A nanobody against a putative bacterial endonuclease

The target, a putative endonuclease from bacteria: MKIISMESPASNPYFVYILECADGTLYVGSTNDLKKRLKAHNGELPGGARYTSGRRPVQVRYAEECTGRGAALTREHELKKLSRANKLDLLSVRK

The starting binder, a nanobody (VHH): EVQLVESGGGLVQAGGSLRLSCVASGITISKIMIAWYRQPPGNERDWVATIYDDMTNYADSVKGRFTVSRDNAKNTLYLQMNSLEPEDTATYYCWDIFNKIWGQGTLVTVSS

Folding the sequences together gives this model.
């Protein structure tokens, strides 16, 4: 157990997201800074991913706030296990 | 109590223009990631455009013809649609990606 204390109460949320790439494929990721991460995926900043760099432009189709890094990683793993059809069902949410 | 209400739909001839509005209440539109989607008759909803802070993205099928913008004072998102084609016929929805809220939709019909 470590850390830590109140002096670093990062209240920034974590996000899990699904991108649609230019070739129509889907990419699942997580981040604590969604705007910066999306710019990186599209090559506007360093730190993107090899998969998305060859398939730009990418756009976010789904995003979900999580209560911390652990929750986001667990949720990312869950979403990565979904079939393409089930991922698309998430993107087509009805009222 | 978050609501998104679309308006501005109607019948327009091919080649024409139309501006859709999406008025938000219960949230501040400048602080969310929000998108336009459209649902052609008998089809699934397709992504059109997204705006988040100063970032905008467009589907290839509308790039160069459609422009998303917002007026923070009116808490309103806009979709300016130019050079409309019959394939743009659809019900247009705005979608708050973070809060998972759809508007009710506004119908756009493009006649040839």
């Amino acid at each position: 157990m470590k850390i830590i204390s109140m002096e670093s109460p990062a209240s920034n949320p974590y996000f899990v997201y699904i991108l649609e790439c230019a070739d129509g494929t889907l990419y699942v990721g997580s981040t604590n800074d969604l705007k910066k991460r999306l710019k990186a995926h599209n090559g506007e900043l360093p730190g993107g991913a090899r998969y998305t760099s060859g398939r730009r432009p990418v756009q976010v189709r789904y995003a979900e706030e999580c209560t911390g890094r652990g929750a986001a990683l667990t949720r990312e793993h869950e979403l990565k296990k979904l079939s393409r059809a089930n991922k698309l069902d998430l993107l087509s949410v009805r009222k | 109590e978050v609501q998104l209400v679309e308006s501005g739909g109607g019948l327009v001839q091919a080649g024409g223009s139309l501006r859709l509005s999406c008025v938000a209440s219960g949230i501040t539109i400048s602080k969310i990631m929000i998108a336009w989607y459209r649902q052609p008759p008998g089809n699934e909803r397709d992504w059109v455009a997204t705006i988040y802070d100063d970032m905008t993205n467009y589907a290839d099928s509308v790039k160069g013809r459609f422009t998303v913008s917002r007026d923070n004072a009116k808490n309103t998102l806009y979709l300016q649609m130019n050079s409309l084609e019959p394939e743009d016929t659809a019900t247009y929805y705005c979608w708050d990606i973070f809060n998972k809220i759809w508007g009710q939709g506004t119908l756009v019909t493009v006649s040839s």

The site spans a target helix, carrying L34, K35, L38 and K39, and strands carrying F15 and Q59 through A63. The binder's CDR2 loop faces the helix, CDR3 lies mainly against the strands, and CDR1 touches both. From the binder's framework, Y37 hydrogen-bonds to target R61 and W47 rests on target Q59.

Numbering is sequential along each chain and follows no antibody scheme. Every structure and every effect on binding here is computed rather than measured. Each step makes one or two swaps in the running best, initially the starting binder.

1. If we swap M to L at position 33, in CDR1, does binding suffer? Yes, it is predicted to suffer badly. The methionine lies against target L34 and V60, whereas the leucine variant cannot be placed reliably on the target. Both side chains are hydrophobic, so the difference may lie in methionine's slender, flexible shape.

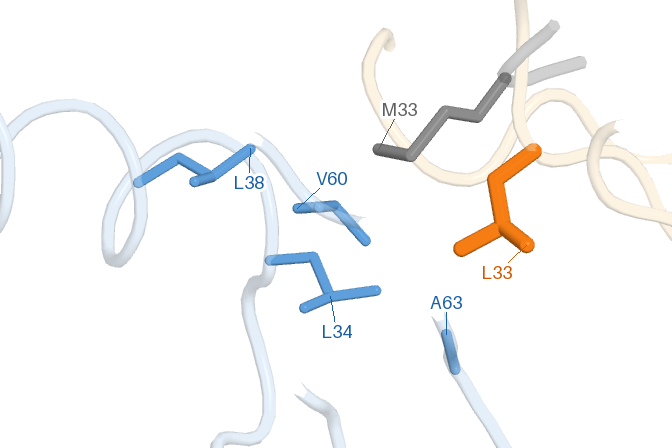
M to L at position 33, with the old side chain gray, the new one orange, and target L34, L38, V60 and A63 blue. These views use one predicted model apiece and draw its polar contacts as dashes; the description keeps to bonds found in a majority of the models.

2. How does T to I at position 56, in CDR2, affect the favourability of binding? By prediction it is about the same, and the swap is not kept. Neither side chain makes steady contact with the target, which probably explains the indifference. Elsewhere, binder Y37 gains packing against target R61, while binder D53 loses its packing against target K35.

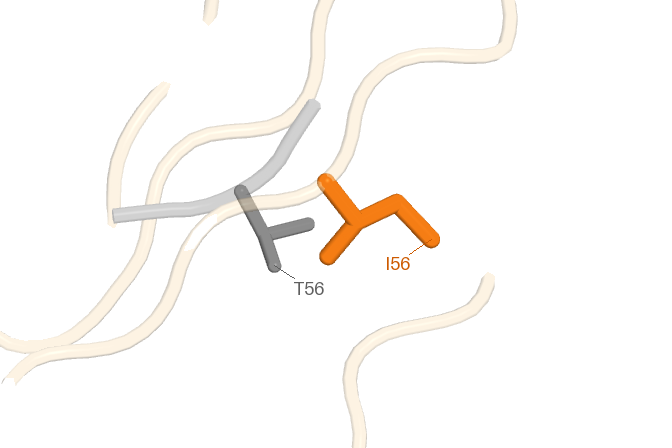
T to I at position 56, with no target residue near enough to draw.

3. With Y to N at position 52 and I to K at position 97, how does the variant bind compared with the running best? Far more weakly, the prediction says. Binder Y52 in CDR2 covers target L34 and K35, and binder I97 in CDR3 meets target Y62 and A63. The variant has no dependable pose. Both swaps put polar groups where there was packing, and either could be responsible.

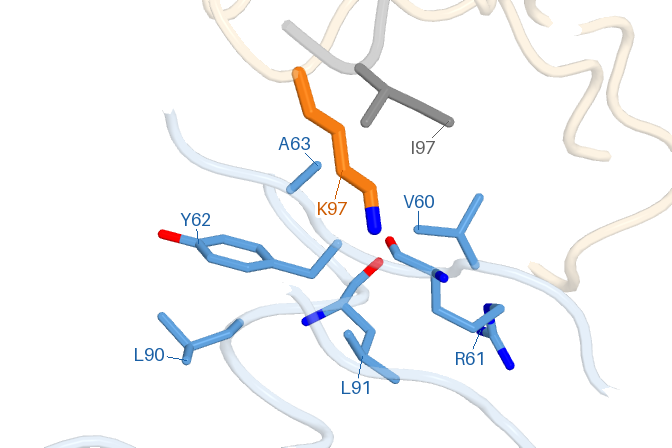
I to K at position 97, laid onto the earlier pose, with target V60 through A63, L90 and L91.

4. Would binding suffer from I to L at position 97 alone? Yes, the computed loss is large. Isoleucine's contacts with target Y62 and A63 give way to an uncertain placement of the whole binder. Leucine is the same size but branches farther from the backbone, suggesting that shape matters against this strand.

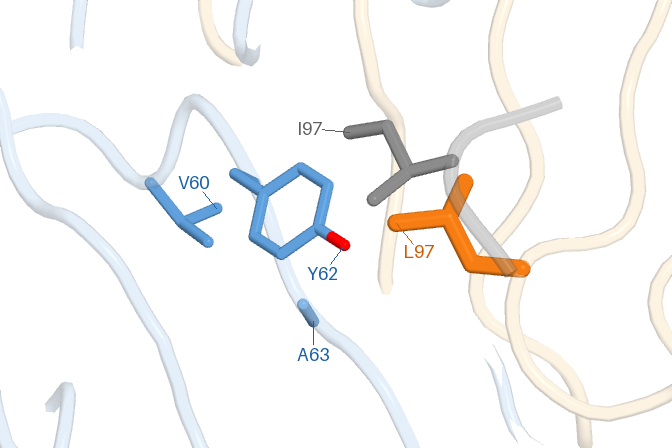
I to L at position 97, with target V60, Y62 and A63.

5. What happens to the favourability of binding with M to L at position 33 plus D to E at position 54? It is predicted to fall sharply. In the running best, M33 touches target L34 and V60, and D54 in CDR2 forms salt bridges with target K35 and K39. No trustworthy pose emerges for the variant. Since the leucine is damaging by itself, we learn little about the glutamate.

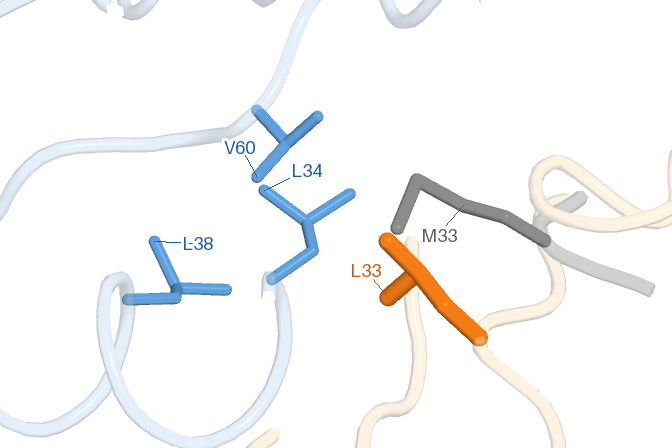
M to L at position 33, with target L34, L38 and V60.

6. How does a variant with D to W at position 54 compare with the running best? It is expected to bind much more weakly, and its position on the target is unresolved. A bulky, neutral ring cannot replace aspartate's salt bridges to target K35 and K39, so lost charge pairing, added bulk or both may be the cause.

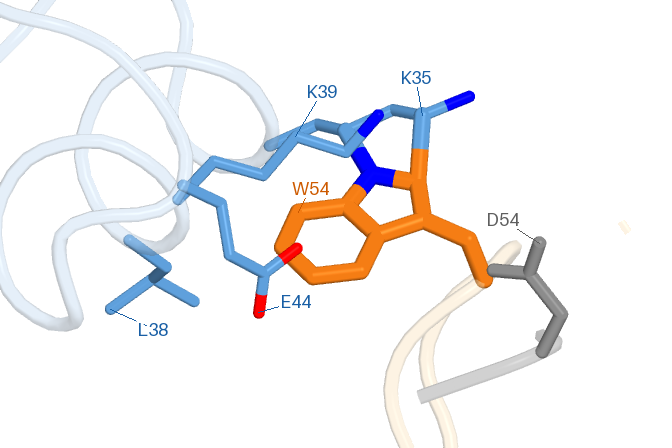
D to W at position 54, with target K35, L38, K39 and E44.

7. If we swap Y to H at position 52, does binding suffer? Yes, modelled binding suffers greatly, with no convincing arrangement of the complex. Tyrosine offers a broad ring to target L34 and K35. Histidine is smaller and more polar, and perhaps covers that part of the helix too poorly.

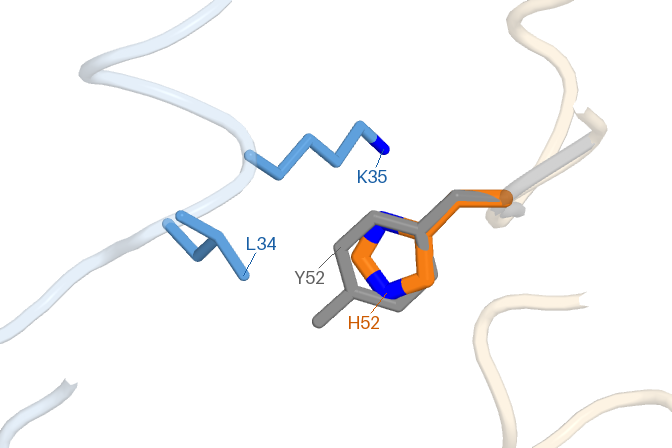
Y to H at position 52, laid onto the earlier pose, with target L34 and K35.

8. How is the favourability of binding affected by T to L at position 50 together with T to I at position 56? It goes up in the prediction, and both CDR2 swaps enter the running best. Where T50 had no steady contact, L50 reaches target V60 and R61. Binder I56 still lacks a steady partner and changed little alone, which points toward the leucine. The pose also shifts: binder M33 trades target L34 for A63, and binder D54 loses its salt bridge to target K39. Binder Y37 moves its hydrogen bond from target R61 to the backbone of L91 and settles against S92.

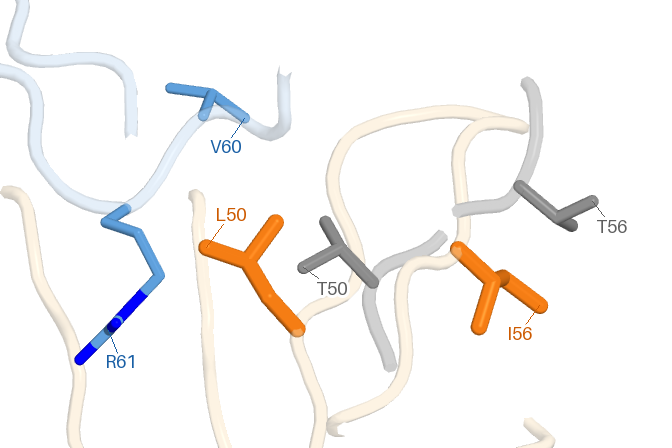
T to L at position 50 and T to I at position 56, with target V60 and R61.

9. How does a variant with K to Y at position 100, in CDR3, bind relative to this running best? Its predicted binding is far weaker. The lysine hydrogen-bonds to target Y62, while the tyrosine variant finds no reliable placement. A rigid, neutral ring may be a poor substitute here for a flexible chain with a charged tip.

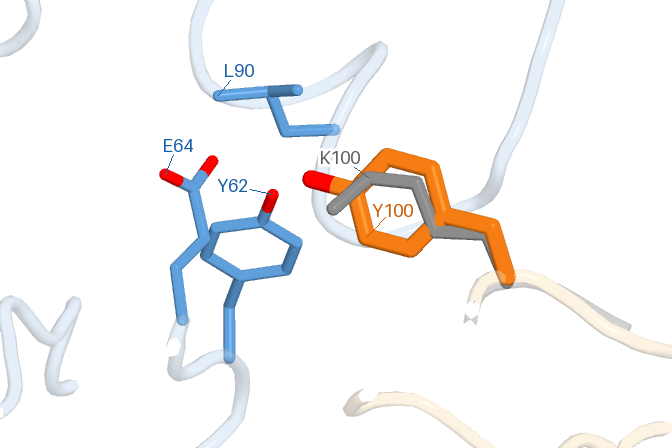
K to Y at position 100, laid onto the earlier pose, with target Y62, E64 and L90.

10. Would I to M at position 97 hurt binding? No, binding is predicted to improve, and the swap is carried forward. In the shifted pose isoleucine touches only target Y62, whereas methionine lies along R61, Y62 and A63. An unbranched, flexible chain plausibly follows the strand more closely. The gain comes even though binder D54 loses its salt bridge to target K35.

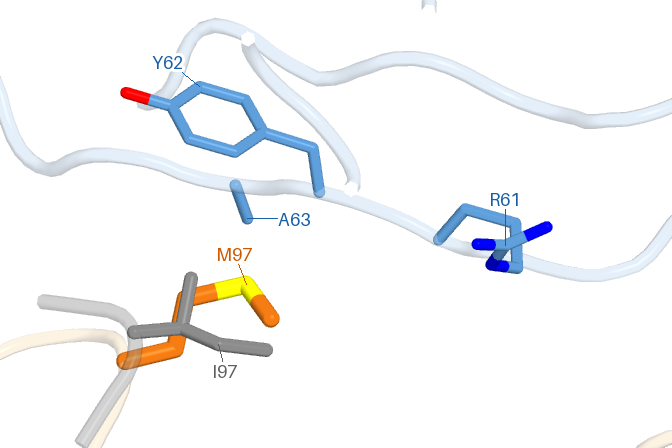
I to M at position 97, with target R61, Y62 and A63.

11. What do Y to D at position 52 and N to Y at position 57 do to the favourability of binding? The computed favourability drops steeply. In the running best's CDR2, Y52 covers target L34, K35 and L38, and N57 touches target Q59. The variant's pose is too uncertain to read. Losing the tyrosine at 52 fits the histidine result, but we cannot separate the two swaps.

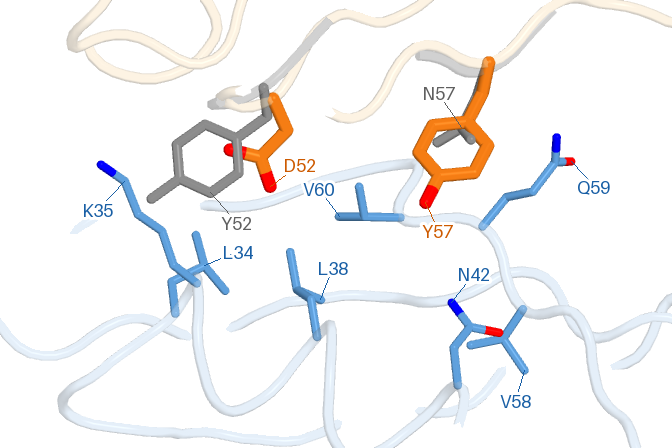
Y to D at position 52 and N to Y at position 57, laid onto the earlier pose, with target residues including L34, K35, L38 and Q59.

12. With M to I at position 55, in CDR2, how does binding compare with the running best? It is modelled as tighter, and this variant takes over. Methionine touches only target L38; isoleucine also meets K35 and K39, and binder D54 regains its salt bridge to target K35. Lysines have long hydrocarbon stems, and a compact hydrophobic residue may nestle against these while leaving their charged tips available.

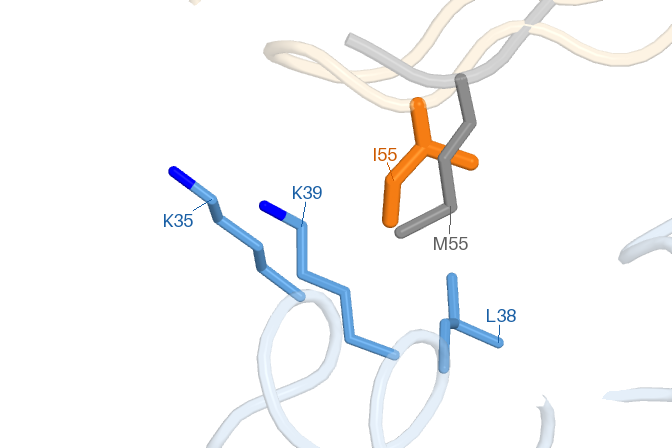
M to I at position 55, with target K35, L38 and K39.

13. If we swap W to K at position 95, in CDR3, does binding suffer? Yes, a large loss is predicted. Tryptophan rests against target V93, in a loop, while lysine finds no lasting contact. Binder M97 also loses target R61 and A63, and the bridge from binder D54 to target K35 breaks. The large ring may therefore help seat the wider interface.

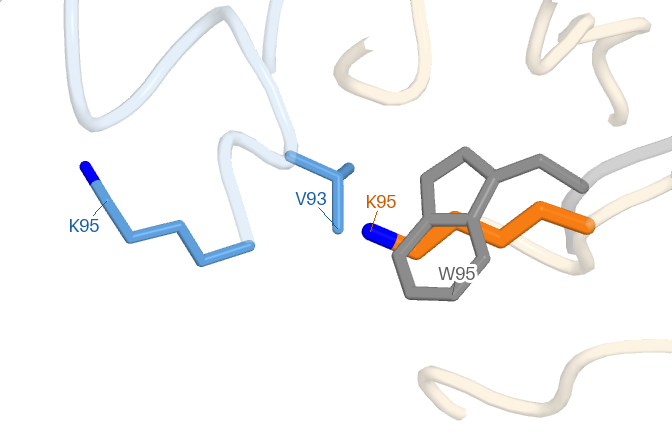
W to K at position 95, with target V93 and K95.

14. How does Y to N at position 58, in CDR2, affect the favourability of binding? It is essentially unaffected in the prediction, so the running best keeps its tyrosine. Both residues hydrogen-bond to target Q59 through their own backbone, which is probably why the side chain matters little.

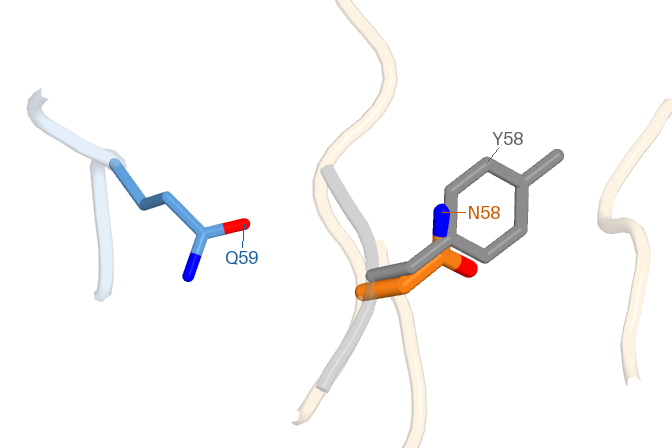
Y to N at position 58, with target Q59.

15. How does a variant with M to Y at position 97 compare with the running best? It is expected to bind far more weakly. Tyrosine keeps contact with target Y62 and adds a hydrogen bond to the backbone of R61, but gives up methionine's packing against R61 and A63. Binder D54 and I55 both lose hold of target K35. The new bond apparently cannot repay the cost of accommodating a rigid ring.

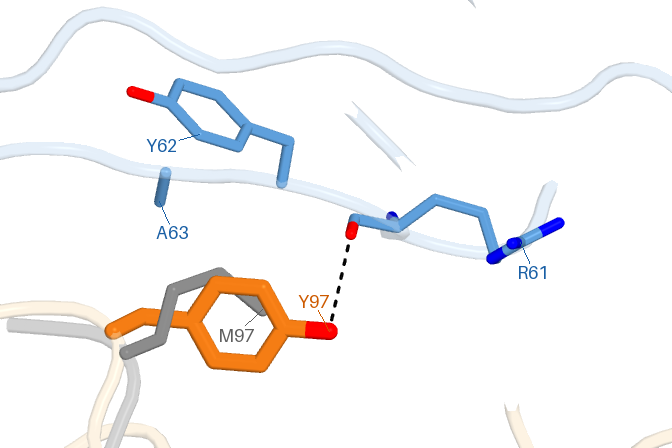
M to Y at position 97, with target R61, Y62 and A63.

16. Would binding suffer from L to T at position 50, restoring the original residue? Yes, predicted binding weakens, so the leucine stays. Leucine sits against target V60, which threonine only grazes. Binder Y37 loses its packing against target S92, as does binder F98 against target A63, and binder R45 meets the like-charged target K95. This step isolates leucine's contribution, likely a matter of hydrophobic reach.

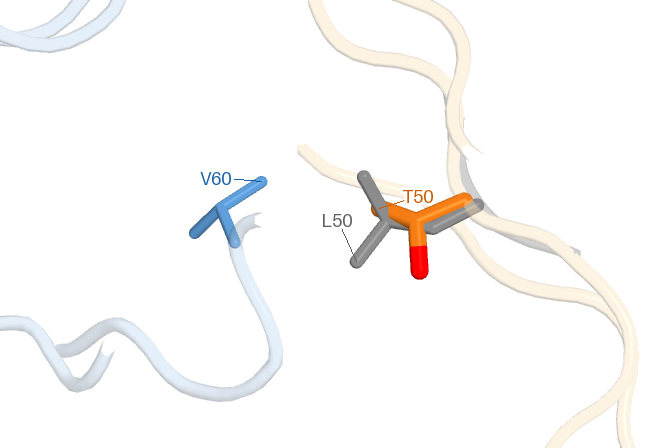
L to T at position 50, with target V60.

17. How does the favourability of binding respond to M to T at position 33 with D to I at position 53? It is computed to fall a long way, leaving no credible pose. Binder M33 contacts target V60 and A63, while binder D53 in CDR2 lies against target K35 and forms a salt bridge with it. One swap shortens a hydrophobic chain and the other removes a charge; either or both could matter.

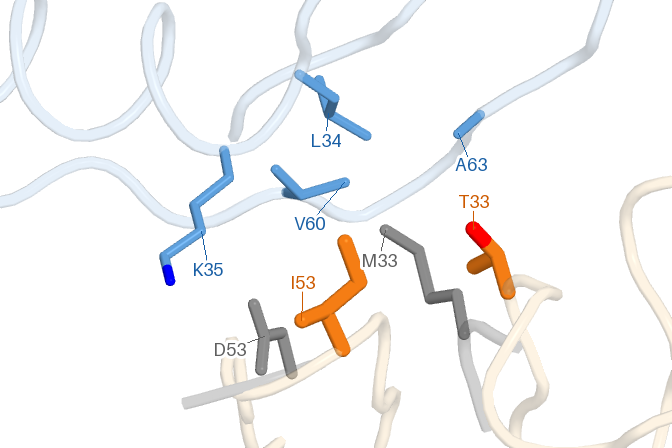
M to T at position 33 and D to I at position 53, with target L34, K35, V60 and A63.

18. With M to W at position 33, how does the variant bind compared with the running best? Much more weakly, by prediction. Methionine fits against target V60 and A63, but the tryptophan variant cannot be positioned with confidence. Taken with the leucine result, this suggests a space suited to a slim, flexible chain.

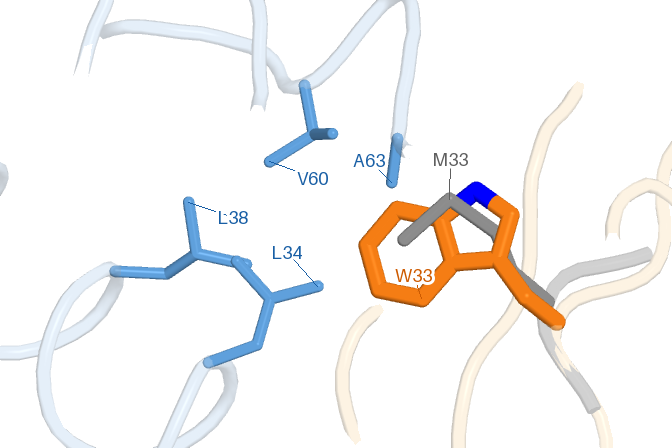
M to W at position 33, with target L34, L38, V60 and A63.

19. If we swap F to Y at position 98, in CDR3, does binding suffer? Yes, it is predicted to suffer severely. Phenylalanine sits among target F15, L34 and A63, a hydrophobic patch where helix meets strands. Burying an added hydroxyl there could be costly, though with no settled pose for the variant, the contacts cannot confirm it.

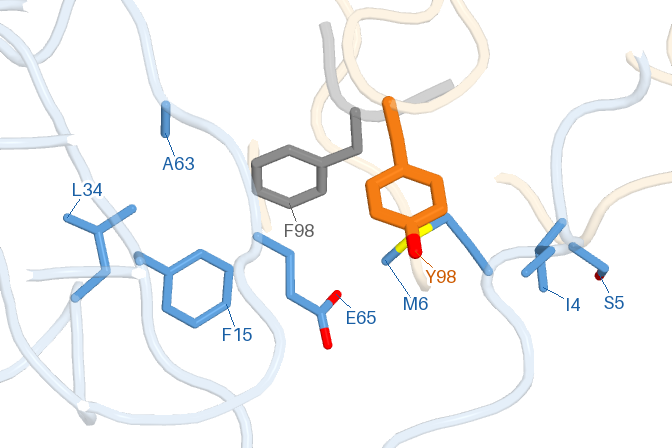
F to Y at position 98, with target residues including F15, L34 and A63.

The best design overall is the one from step 12, carrying T to L at position 50, M to I at position 55, T to I at position 56 and I to M at position 97. It is predicted to bind far better than the start, with a confidently modelled interface.

Its sequence: EVQLVESGGGLVQAGGSLRLSCVASGITISKIMIAWYRQPPGNERDWVALIYDDIINYADSVKGRFTVSRDNAKNTLYLQMNSLEPEDTATYYCWDMFNKIWGQGTLVTVSS

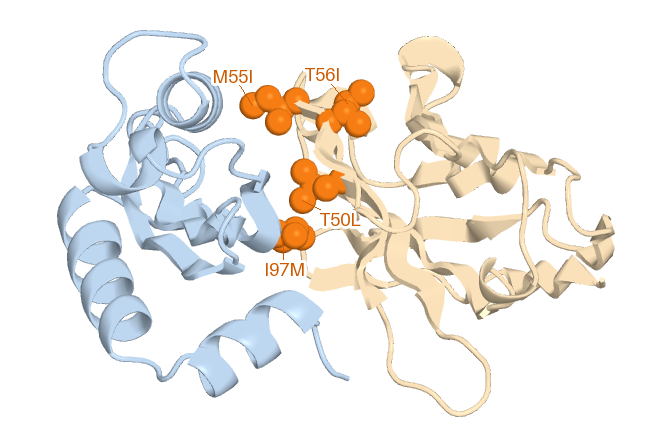
The whole final complex, with the target pale blue, the binder pale orange and the side chains that differ from the start as orange spheres.

So what does this target want from a binder? Along its strands, the predictions favour hydrophobic side chains of particular shapes: binder M33 against target V60 and A63, binder L50 on target V60, and binder M97 along target R61 through A63. They favour a plain phenyl ring at binder position 98 for the patch around target F15, and tryptophan at 95 beside target V93.

At the helix, they favour binder Y52 and I55 against the target's leucines and lysines, with binder D53 and D54 pairing with the lysine charges. The final model also uses the framework, with binder Y37 at target L91 through V93 and binder E44 bridging to target R94, though no swap tests these.

Binder positions 56 and 58 tolerate the swaps tried. The predictions disfavour leucine or tryptophan at 33, threonine at 50, smaller polar residues at 52, tryptophan at 54, lysine at 95, and tyrosine at 97, 98 or 100, as well as leucine at 97 in the starting binder. At this site, even a seemingly conservative swap can carry a large predicted cost.